The starting design was a 94-residue helical minibinder directed at an Actinomycetota protein containing the C-terminal domain of an SbtR-like transcriptional regulator. It laid its fifth helix across the target's helices, while the preceding loop met the target's N-terminal stretch. All structures and outcomes here were computed, and none was measured in an experiment.

Target sequence: MENLSATVEDLLATQPPARALRTWFLRLADLIRIKHGLGDALNTATARDVIDATYAPVLGAIRRLLDAGEQAGELRPGLDESDVLLLMGCLWRVPAGTAGKAQADRLIDTVIHALRPA

Starting design: PSREEAEEYFRKIAEDPDELAEERARYFSEEFGVDEEYARRKAREILRLAREDPEEALEIAKRMAMEADGDIGVLFFYFHLALILAAYVDRLAQ

Folding the sequences together gives this model.
């Protein structure tokens, strides 16, 4: 577990943009599949506002990766970051463990391939 | 469940915010790969403030999440703290 933390800037400094996007989404999928303890008692009106606010920085990170990919010629132009997030939604429905990790790898490779220029 | 978990969070904010900070930092280090020393330091700062000014602590946690620069682990760490603090603010308003 390295890493521990990797910003979009760190990923782009060490990997081509399409690979950086892949790495980023695999991390997101791993995090979503791990239960992280947000319970029902945190479901208040103020907490609802916090939950709604989580989408902006996630979409911002995707936007930066997509822009870098377009600029490098690795991803097609005009990709919408919310569409990409929806496409990647399949990643957190795979089972935990080795089989689920292999399935997630195959799914993300399929999606990344679909995002390349025509 | 989560109701009992939330009351434990609120008790620790009032009585021992450093213990909660350490527990949350360890959790996010082990489960999400956030640097434990970083998470401990930041959670400690925010949760200590929450004893005296929970609304400011909430706003700081939200701002830090927005400034996570795409680091998913750090982003979820701060949003988790913000969710606890949002519930705490609402509880104190009752």
């Amino acid at each position: 577990m390295e890493n521990l933390s990797a910003t979009v800037e760190d990923l782009l400094a060490t990997q081509p943009p399409a690979r950086a996007l892949r790495t980023w989404f695999l991390r997101l999928a791993d995090l979503i599949r791990i239960k992280h303890g947000l319970g029902d008692a945190l479901n208040t009106a103020t907490a609802r506002d916090v939950i709604d606010a989580t989408y902006a920085p996630v979409l911002g990170a995707i936007r930066r990766l997509l822009d870098a990919g377009e600029q490098a010629g690795e991803l097609r132009p005009g990709l919408d970051e919310s569409d990409v997030l929806l496409l990647m939604g399949c990643l957190w429905r795979v089972p935990a463990g080795t089989a689920g990790k292999a399935q997630a790898d195959r799914l993300i490779d399929t999606v990344i391939h679909a995002l390349r220029p025509a | 469940p989560s109701r009992e978990e939330a009351e434990e969070y609120f008790r620790k904010i009032a009585e021992d915010p450093d213990e909660l900070a350490e527990e949350r930092a360890r959790y996010f280090s082990e489960e999400f790969g956030v640097d434990e020393e970083y998470a401990r330091r930041k959670a400690r700062e925010i949760l200590r403030l929450a004893r005296e000014d929970p609304e400011e602590a909430l706003e700081i946690a939200k701002r830090m999440a927005m400034e996570a620069d795409g680091d998913i682990g750090v982003l979820f760490f701060y949003f988790h703290l913000a969710l606890i603090l949002a519930a705490y603010v609402d509880r104190l308003a009752q």

Along that helix, Ile72, Leu75, Phe76, Phe79 and Leu83 formed a nonpolar face, flanked by hydrogen bonds from Asp71 and Asp90. Residues belong to the binder unless assigned to the target. Each trial was built on, and compared with, the best design so far, called the template.

Trial 1 made Phe32→Val/Phe79→Glu. Phe32 had touched target Arg27, Leu31 and His36, and Phe79 target Val50, Ala53, Thr54 and Pro57. The prediction classed the pair as affinity-neutral, and the template stayed. Val32 kept target Leu31, while Glu79 formed a salt bridge to target Lys35 and a hydrogen bond to target Thr54. Polar gains may have offset lost packing.

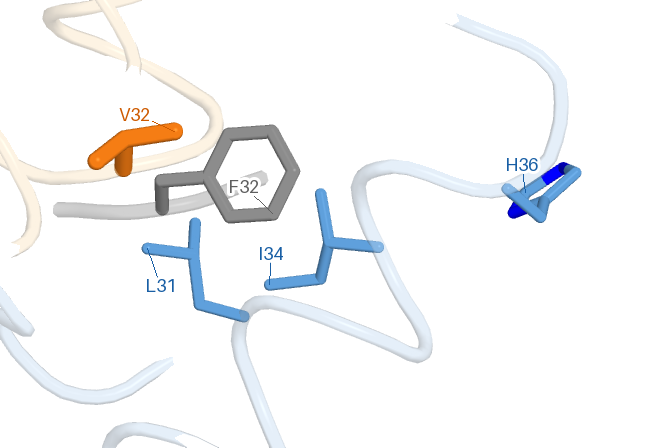
Phe32→Val beside target Leu31, Ile34 and His36, with the old side chain gray, the new one orange and target residues blue. Throughout, dashed lines are the polar contacts of just the one model drawn; only those that persist from model to model count as bonds in the text.

Trial 2 altered the binder by Ile60→Val/Met66→Arg. Ile60 had no lasting target contact, and Met66 rested on target Pro57. The modelled grip loosened. Arg66 lay against target Ala53 in a shifted pose, and Asp69 lost its backbone hydrogen bond to target Val8. A charge may have suited this nonpolar patch poorly, although neither change was tested alone.

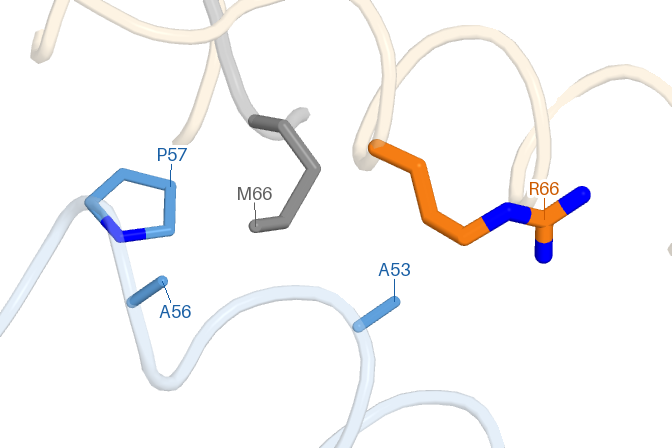
Met66→Arg near target Ala53, Ala56 and Pro57.

Trial 3 introduced Leu83→Phe, where leucine had nestled among target Leu38, Ala47, Val50 and Ile51. If this change were made, binding would be expected to suffer. The ring kept target Val50 and Ile51 and reached target Lys35 and Leu42, but the binder moved, suggesting that the bulk fitted only at a cost elsewhere.

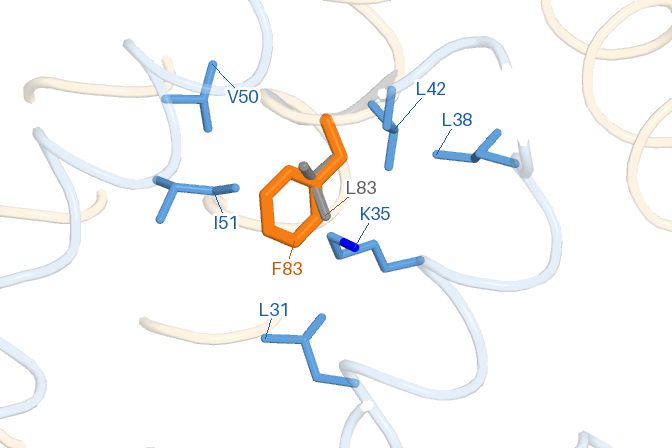
Leu83→Phe among target Lys35, Leu42, Val50 and Ile51, with the old binder laid onto the new pose.

Trial 4 placed Leu83→Tyr in the same nonpolar niche. The predicted affinity was essentially unaltered, and leucine was retained. Tyrosine preserved contact with target Leu38, Ala47 and Ile51 and hydrogen-bonded to the backbone of target Gly39 and Leu42. Its hydroxyl perhaps repaid the cost of a ring, as phenylalanine could not.

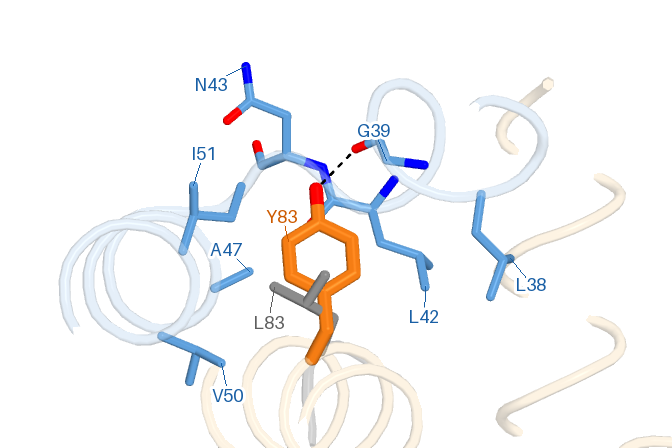
Leu83→Tyr among target Leu38, Gly39, Leu42, Ala47 and Ile51.

Trial 5 made Ala87→Leu at a position facing target Leu42. Predicted binding moved upward, and this became the template. Leu87 met the same partner, probably covering it more fully than a methyl group could. Elsewhere, Phe32 exchanged target His36 for target Lys35.

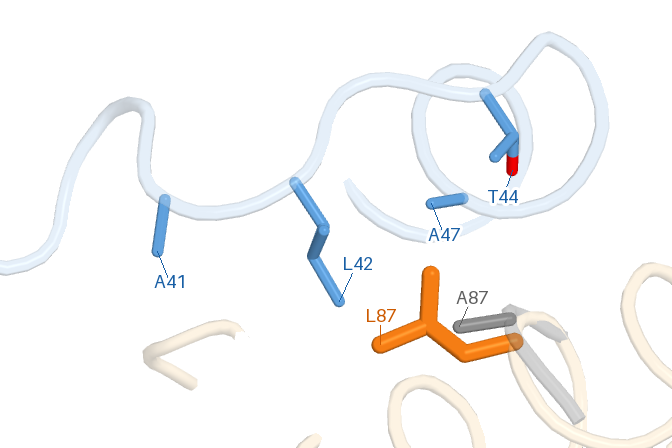
Ala87→Leu near target Ala41, Leu42, Thr44 and Ala47.

Trial 6 combined Asp71→Tyr/Leu87→Trp. Asp71 had hydrogen-bonded to target Ser5 and lain along target Ala6 and Thr7, while Leu87 covered target Leu42. The computed classification was strongly affinity-reducing. No reliable pose emerged, and either large ring might have crowded its site.

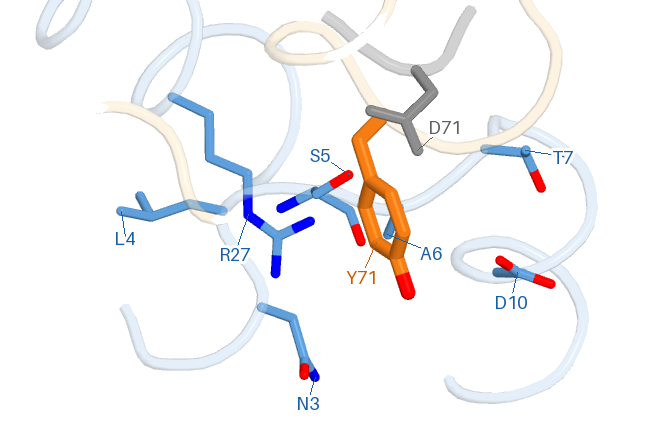
Asp71→Tyr near target Ser5, Ala6 and Thr7, with the variant laid onto the template's pose.

Trial 7 brought in Asp69→Glu/Ile72→Leu. Asp69 had touched target Thr7 and Val8 and paired with target Arg64, close to the like charge of target Glu9. Ile72 had touched target Trp24, Arg27, Leu28 and Leu31. The predicted grip tightened, and both changes were carried forward. Glu69 kept the backbone bond to target Val8 but left both charged neighbours. Leu72 gave up target Leu31, and Gly73 gained a backbone hydrogen bond to target Ser5. Reduced repulsion or a better-seated loop could explain the gain.

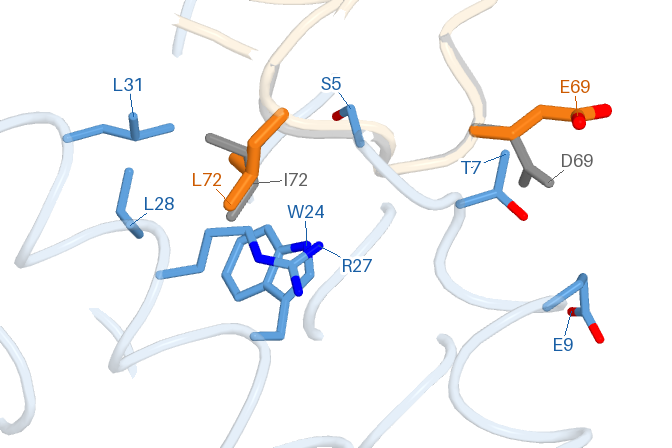
Asp69→Glu/Ile72→Leu near target Thr7, Glu9, Trp24, Arg27 and Leu28.

Trial 8 made Asp71→Glu/Asp90→Asn. Asp71 had bonded to target Ser5, and Asp90 to target Thr44 and Thr46. With this pair, binding would be expected to fall sharply. The binder could not be placed with confidence. Both changes were conservative, which suggested that at least one site demanded a precise reach or charge.

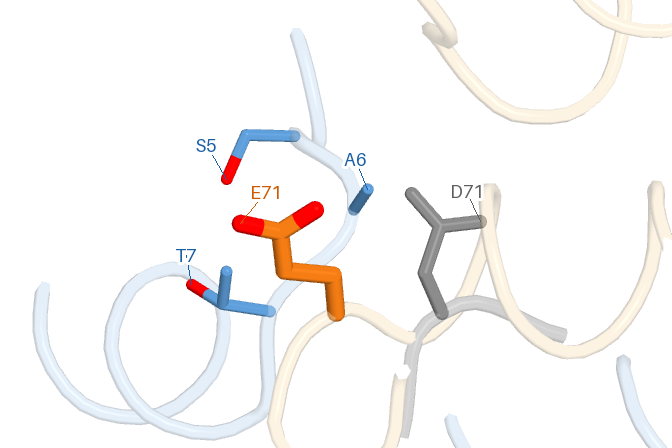
Asp71→Glu beside target Ser5, Ala6 and Thr7.

Trial 9 tested Ala6→Gly/Glu30→Trp. Ala6 had only grazed target Leu42, and Glu30 had no regular partner. Predicted affinity was compromised. Neither new residue held the target, while Glu31 lost a salt bridge to target Lys35. The cost was probably indirect, through a more flexible first helix or a disturbed second.

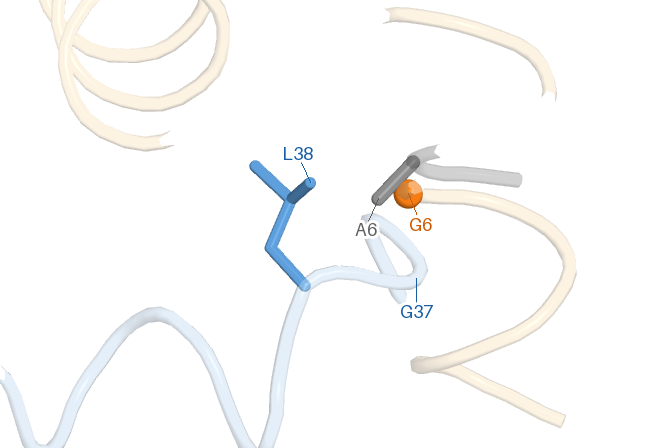
Ala6→Gly near target Gly37 and Leu38, with the old binder laid onto the new pose.

Trial 10 made Pro1→Met at a terminus that brushed target Ala41 and Leu42. Predicted binding moved in neither direction, and proline stayed. Methionine skimmed the target from Gly37 to Leu42, presumably too lightly to matter.

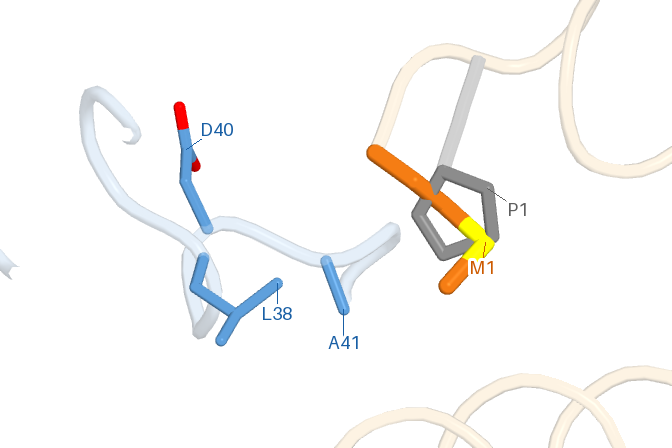
Pro1→Met near target Leu38, Asp40 and Ala41.

Trial 11 paired Gly73→Tyr/Phe79→Lys. The Gly73 backbone had bonded to target Ser5, and Phe79 had covered target Ala53, Thr54 and Pro57. The variant was computed to be affinity-neutral and was set aside. In a shifted pose, Tyr73 hydrogen-bonded to target Arg27 and leaned on target Leu31, while Lys79 lay along target Ile51 and Thr54. These contacts may have balanced those lost at target Lys35 and Ser5.

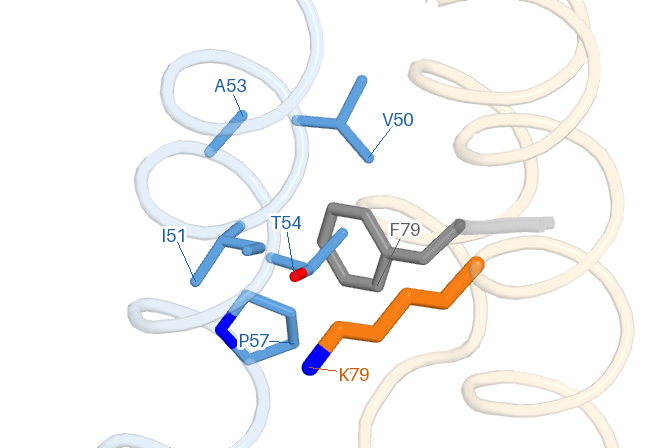
Phe79→Lys near target Ile51, Ala53, Thr54 and Pro57.

Trial 12 altered the second helix by Glu30→Ser/Phe32→Asp. Glu30 had lacked a steady partner, whereas Phe32 lay against target Leu31 and Lys35. The modelled grip loosened greatly. Ser30 stayed free, and Asp32 paired with target Lys35, but Glu31 lost that salt bridge, and Gly33 and Gly73 lost their bonds to target Ser5. Since valine had been tolerated here in another pair, competition between adjacent acids seemed a likelier cause than loss of the ring alone.

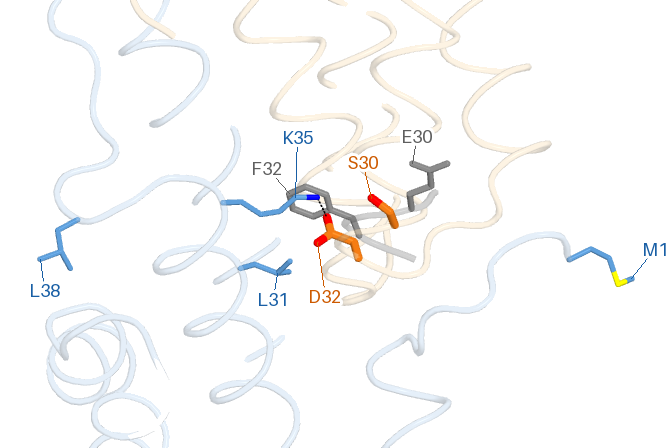
Glu30→Ser/Phe32→Asp near target Leu31, Lys35 and Leu38.

Trial 13 made Asp90→Tyr alone, replacing the acid that bonded to target Thr44 and Thr46. Were this change made, binding would be severely compromised, according to the prediction. Tyrosine rested on target Thr44 without those hydrogen bonds, suggesting that packing was a poor substitute for a carboxylate beside threonine hydroxyls.

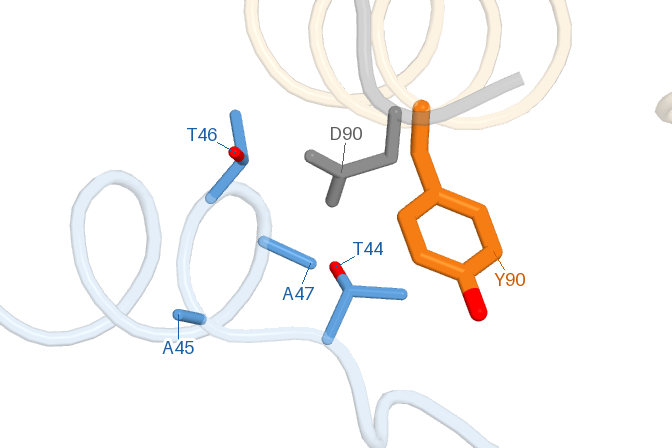
Asp90→Tyr beside target Thr44, Ala45 and Thr46.

Trial 14 combined Ala82→Met/Asp90→Glu. Ala82 had touched target Val50, and Asp90 the same target threonines. Predicted affinity improved, and the pair entered the template. Met82 lay on target Val50, Glu90 hydrogen-bonded to target Thr46, and Phe79 traded target Ala53 for target Val58. Methionine plausibly buried more surface while glutamate preserved the acid, but their shares were not separated.

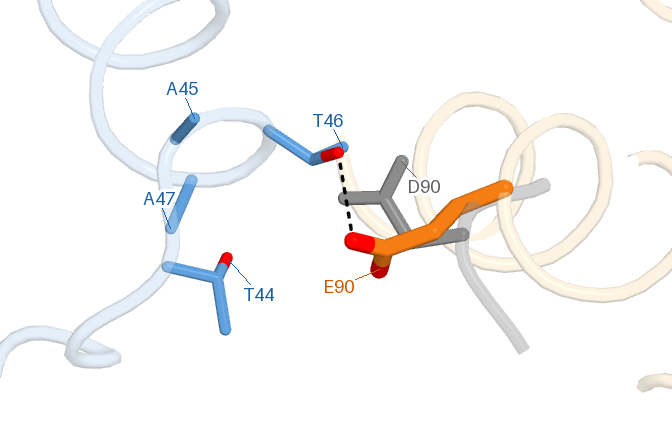
Asp90→Glu beside target Thr44, Ala45 and Thr46.

Trial 15 made Phe79→Tyr/Ala86→Val. Phe79 had sat against target Thr54, Pro57 and Val58, and Ala86 had just reached target Thr46 and Val50. Predicted binding turned steeply downward. Tyr79 kept target Thr54 but otherwise moved to target Leu42 and Val50, while Val86 pressed on target Thr46 and Val50. The displaced ring, or a branched side chain ill suited to a helix, could have been responsible.

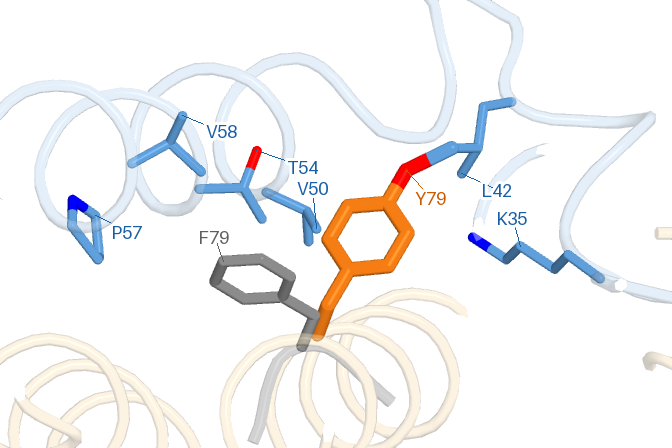
Phe79→Tyr among target Leu42, Val50, Thr54, Pro57 and Val58.

Trial 16 introduced Glu55→Lys/Met64→Gly at fourth-helix positions without persistent target contacts. The prediction classed it as affinity-neutral, and the template stood. The replacements also stayed clear of the target, which probably explained the indifference.

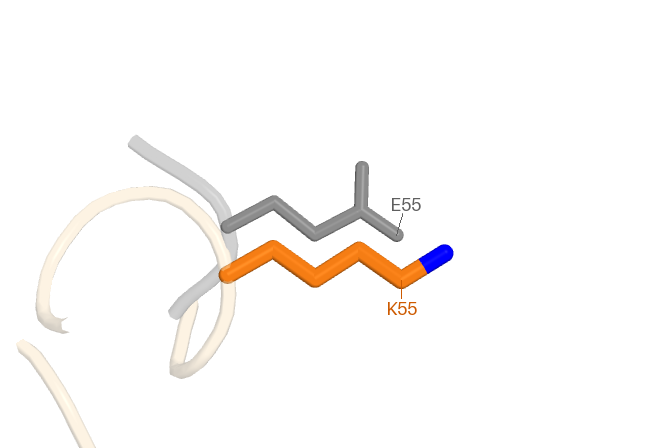
Glu55→Lys, with no target residue close enough to be drawn.

Trial 17 made Leu72→His, where leucine had fitted against target Trp24, Arg27 and Leu28. The computed grip slackened drastically, leaving no dependable pose. A polar, rigid imidazole was probably a poor match for this largely nonpolar site, which had accepted both isoleucine and leucine.

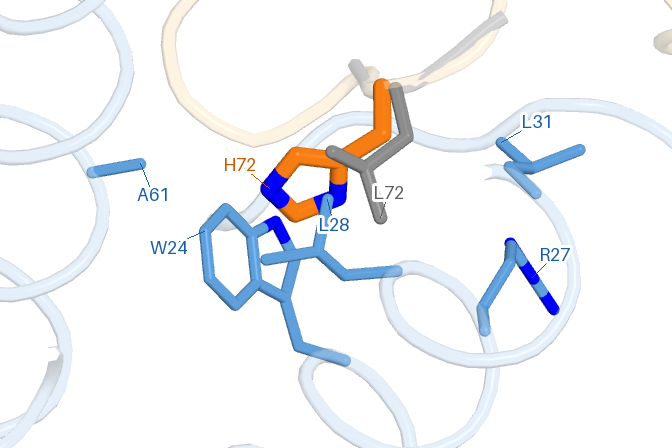
Leu72→His near target Trp24, Arg27 and Leu28, with the variant laid onto the template's pose.

Trial 18 tested Ala65→Val/Gly73→Leu. Ala65 had lightly met target Pro57, and the Gly73 backbone had bonded to target Ser5. With both changes, binding would be expected to weaken greatly. The pose was too uncertain for contacts to explain why. Crowding was possible, although tyrosine had been accommodated at position 73 in trial 11.

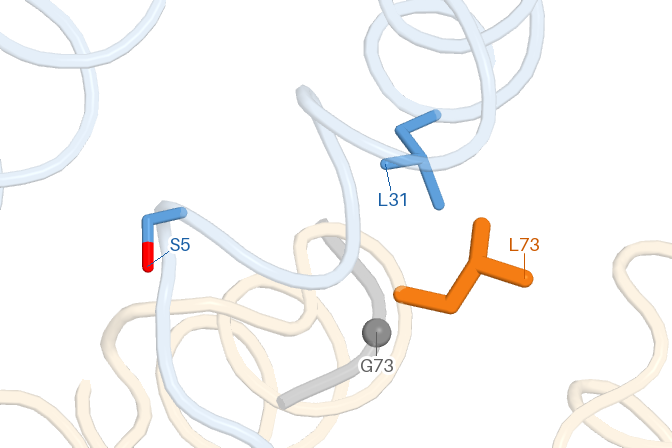
Gly73→Leu near target Ser5 and Leu31.

The best design overall came from trial 14 and carried Asp69→Glu/Ile72→Leu/Ala82→Met/Ala87→Leu/Asp90→Glu. Its interface was confidently modelled, and its predicted binding was far better than that of the starting design.

Final design: PSREEAEEYFRKIAEDPDELAEERARYFSEEFGVDEEYARRKAREILRLAREDPEEALEIAKRMAMEAEGDLGVLFFYFHLMLILALYVERLAQ

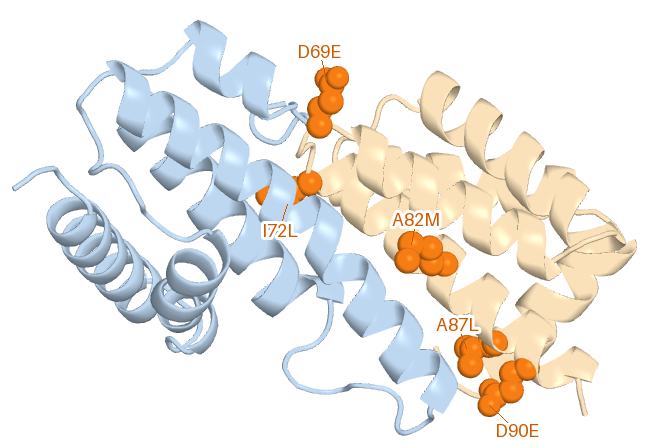
The final complex, with the target pale blue, the binder pale orange and side chains that differ from the start as orange spheres.

The predictions favored a nonpolar helical face secured by hydrogen bonds at both ends. Leu72 fitted against target Trp24 and Leu28, Phe76 against target Leu28 and Leu31, Leu75 and Phe79 against target Pro57, Met82 against target Val50, and Leu83 and Leu87 against target Leu42. At one end, Glu69, Asp71 and the Gly73 backbone held the target between Ser5 and Val8. At the other, an acid at position 90 engaged target Thr46. Alongside, Glu31 and a nonpolar residue 32 suited target Lys35 and Leu31.

The predictions disfavored histidine at 72, phenylalanine at 83 and tyrosine at 90, each tested alone. Paired changes gave less certain warnings against replacing Asp71, or placing an acid at 32 or arginine at 66. Position 79 accepted either charge in combination with other changes, and changes at the fringe of the interface or beyond it brought no predicted gain.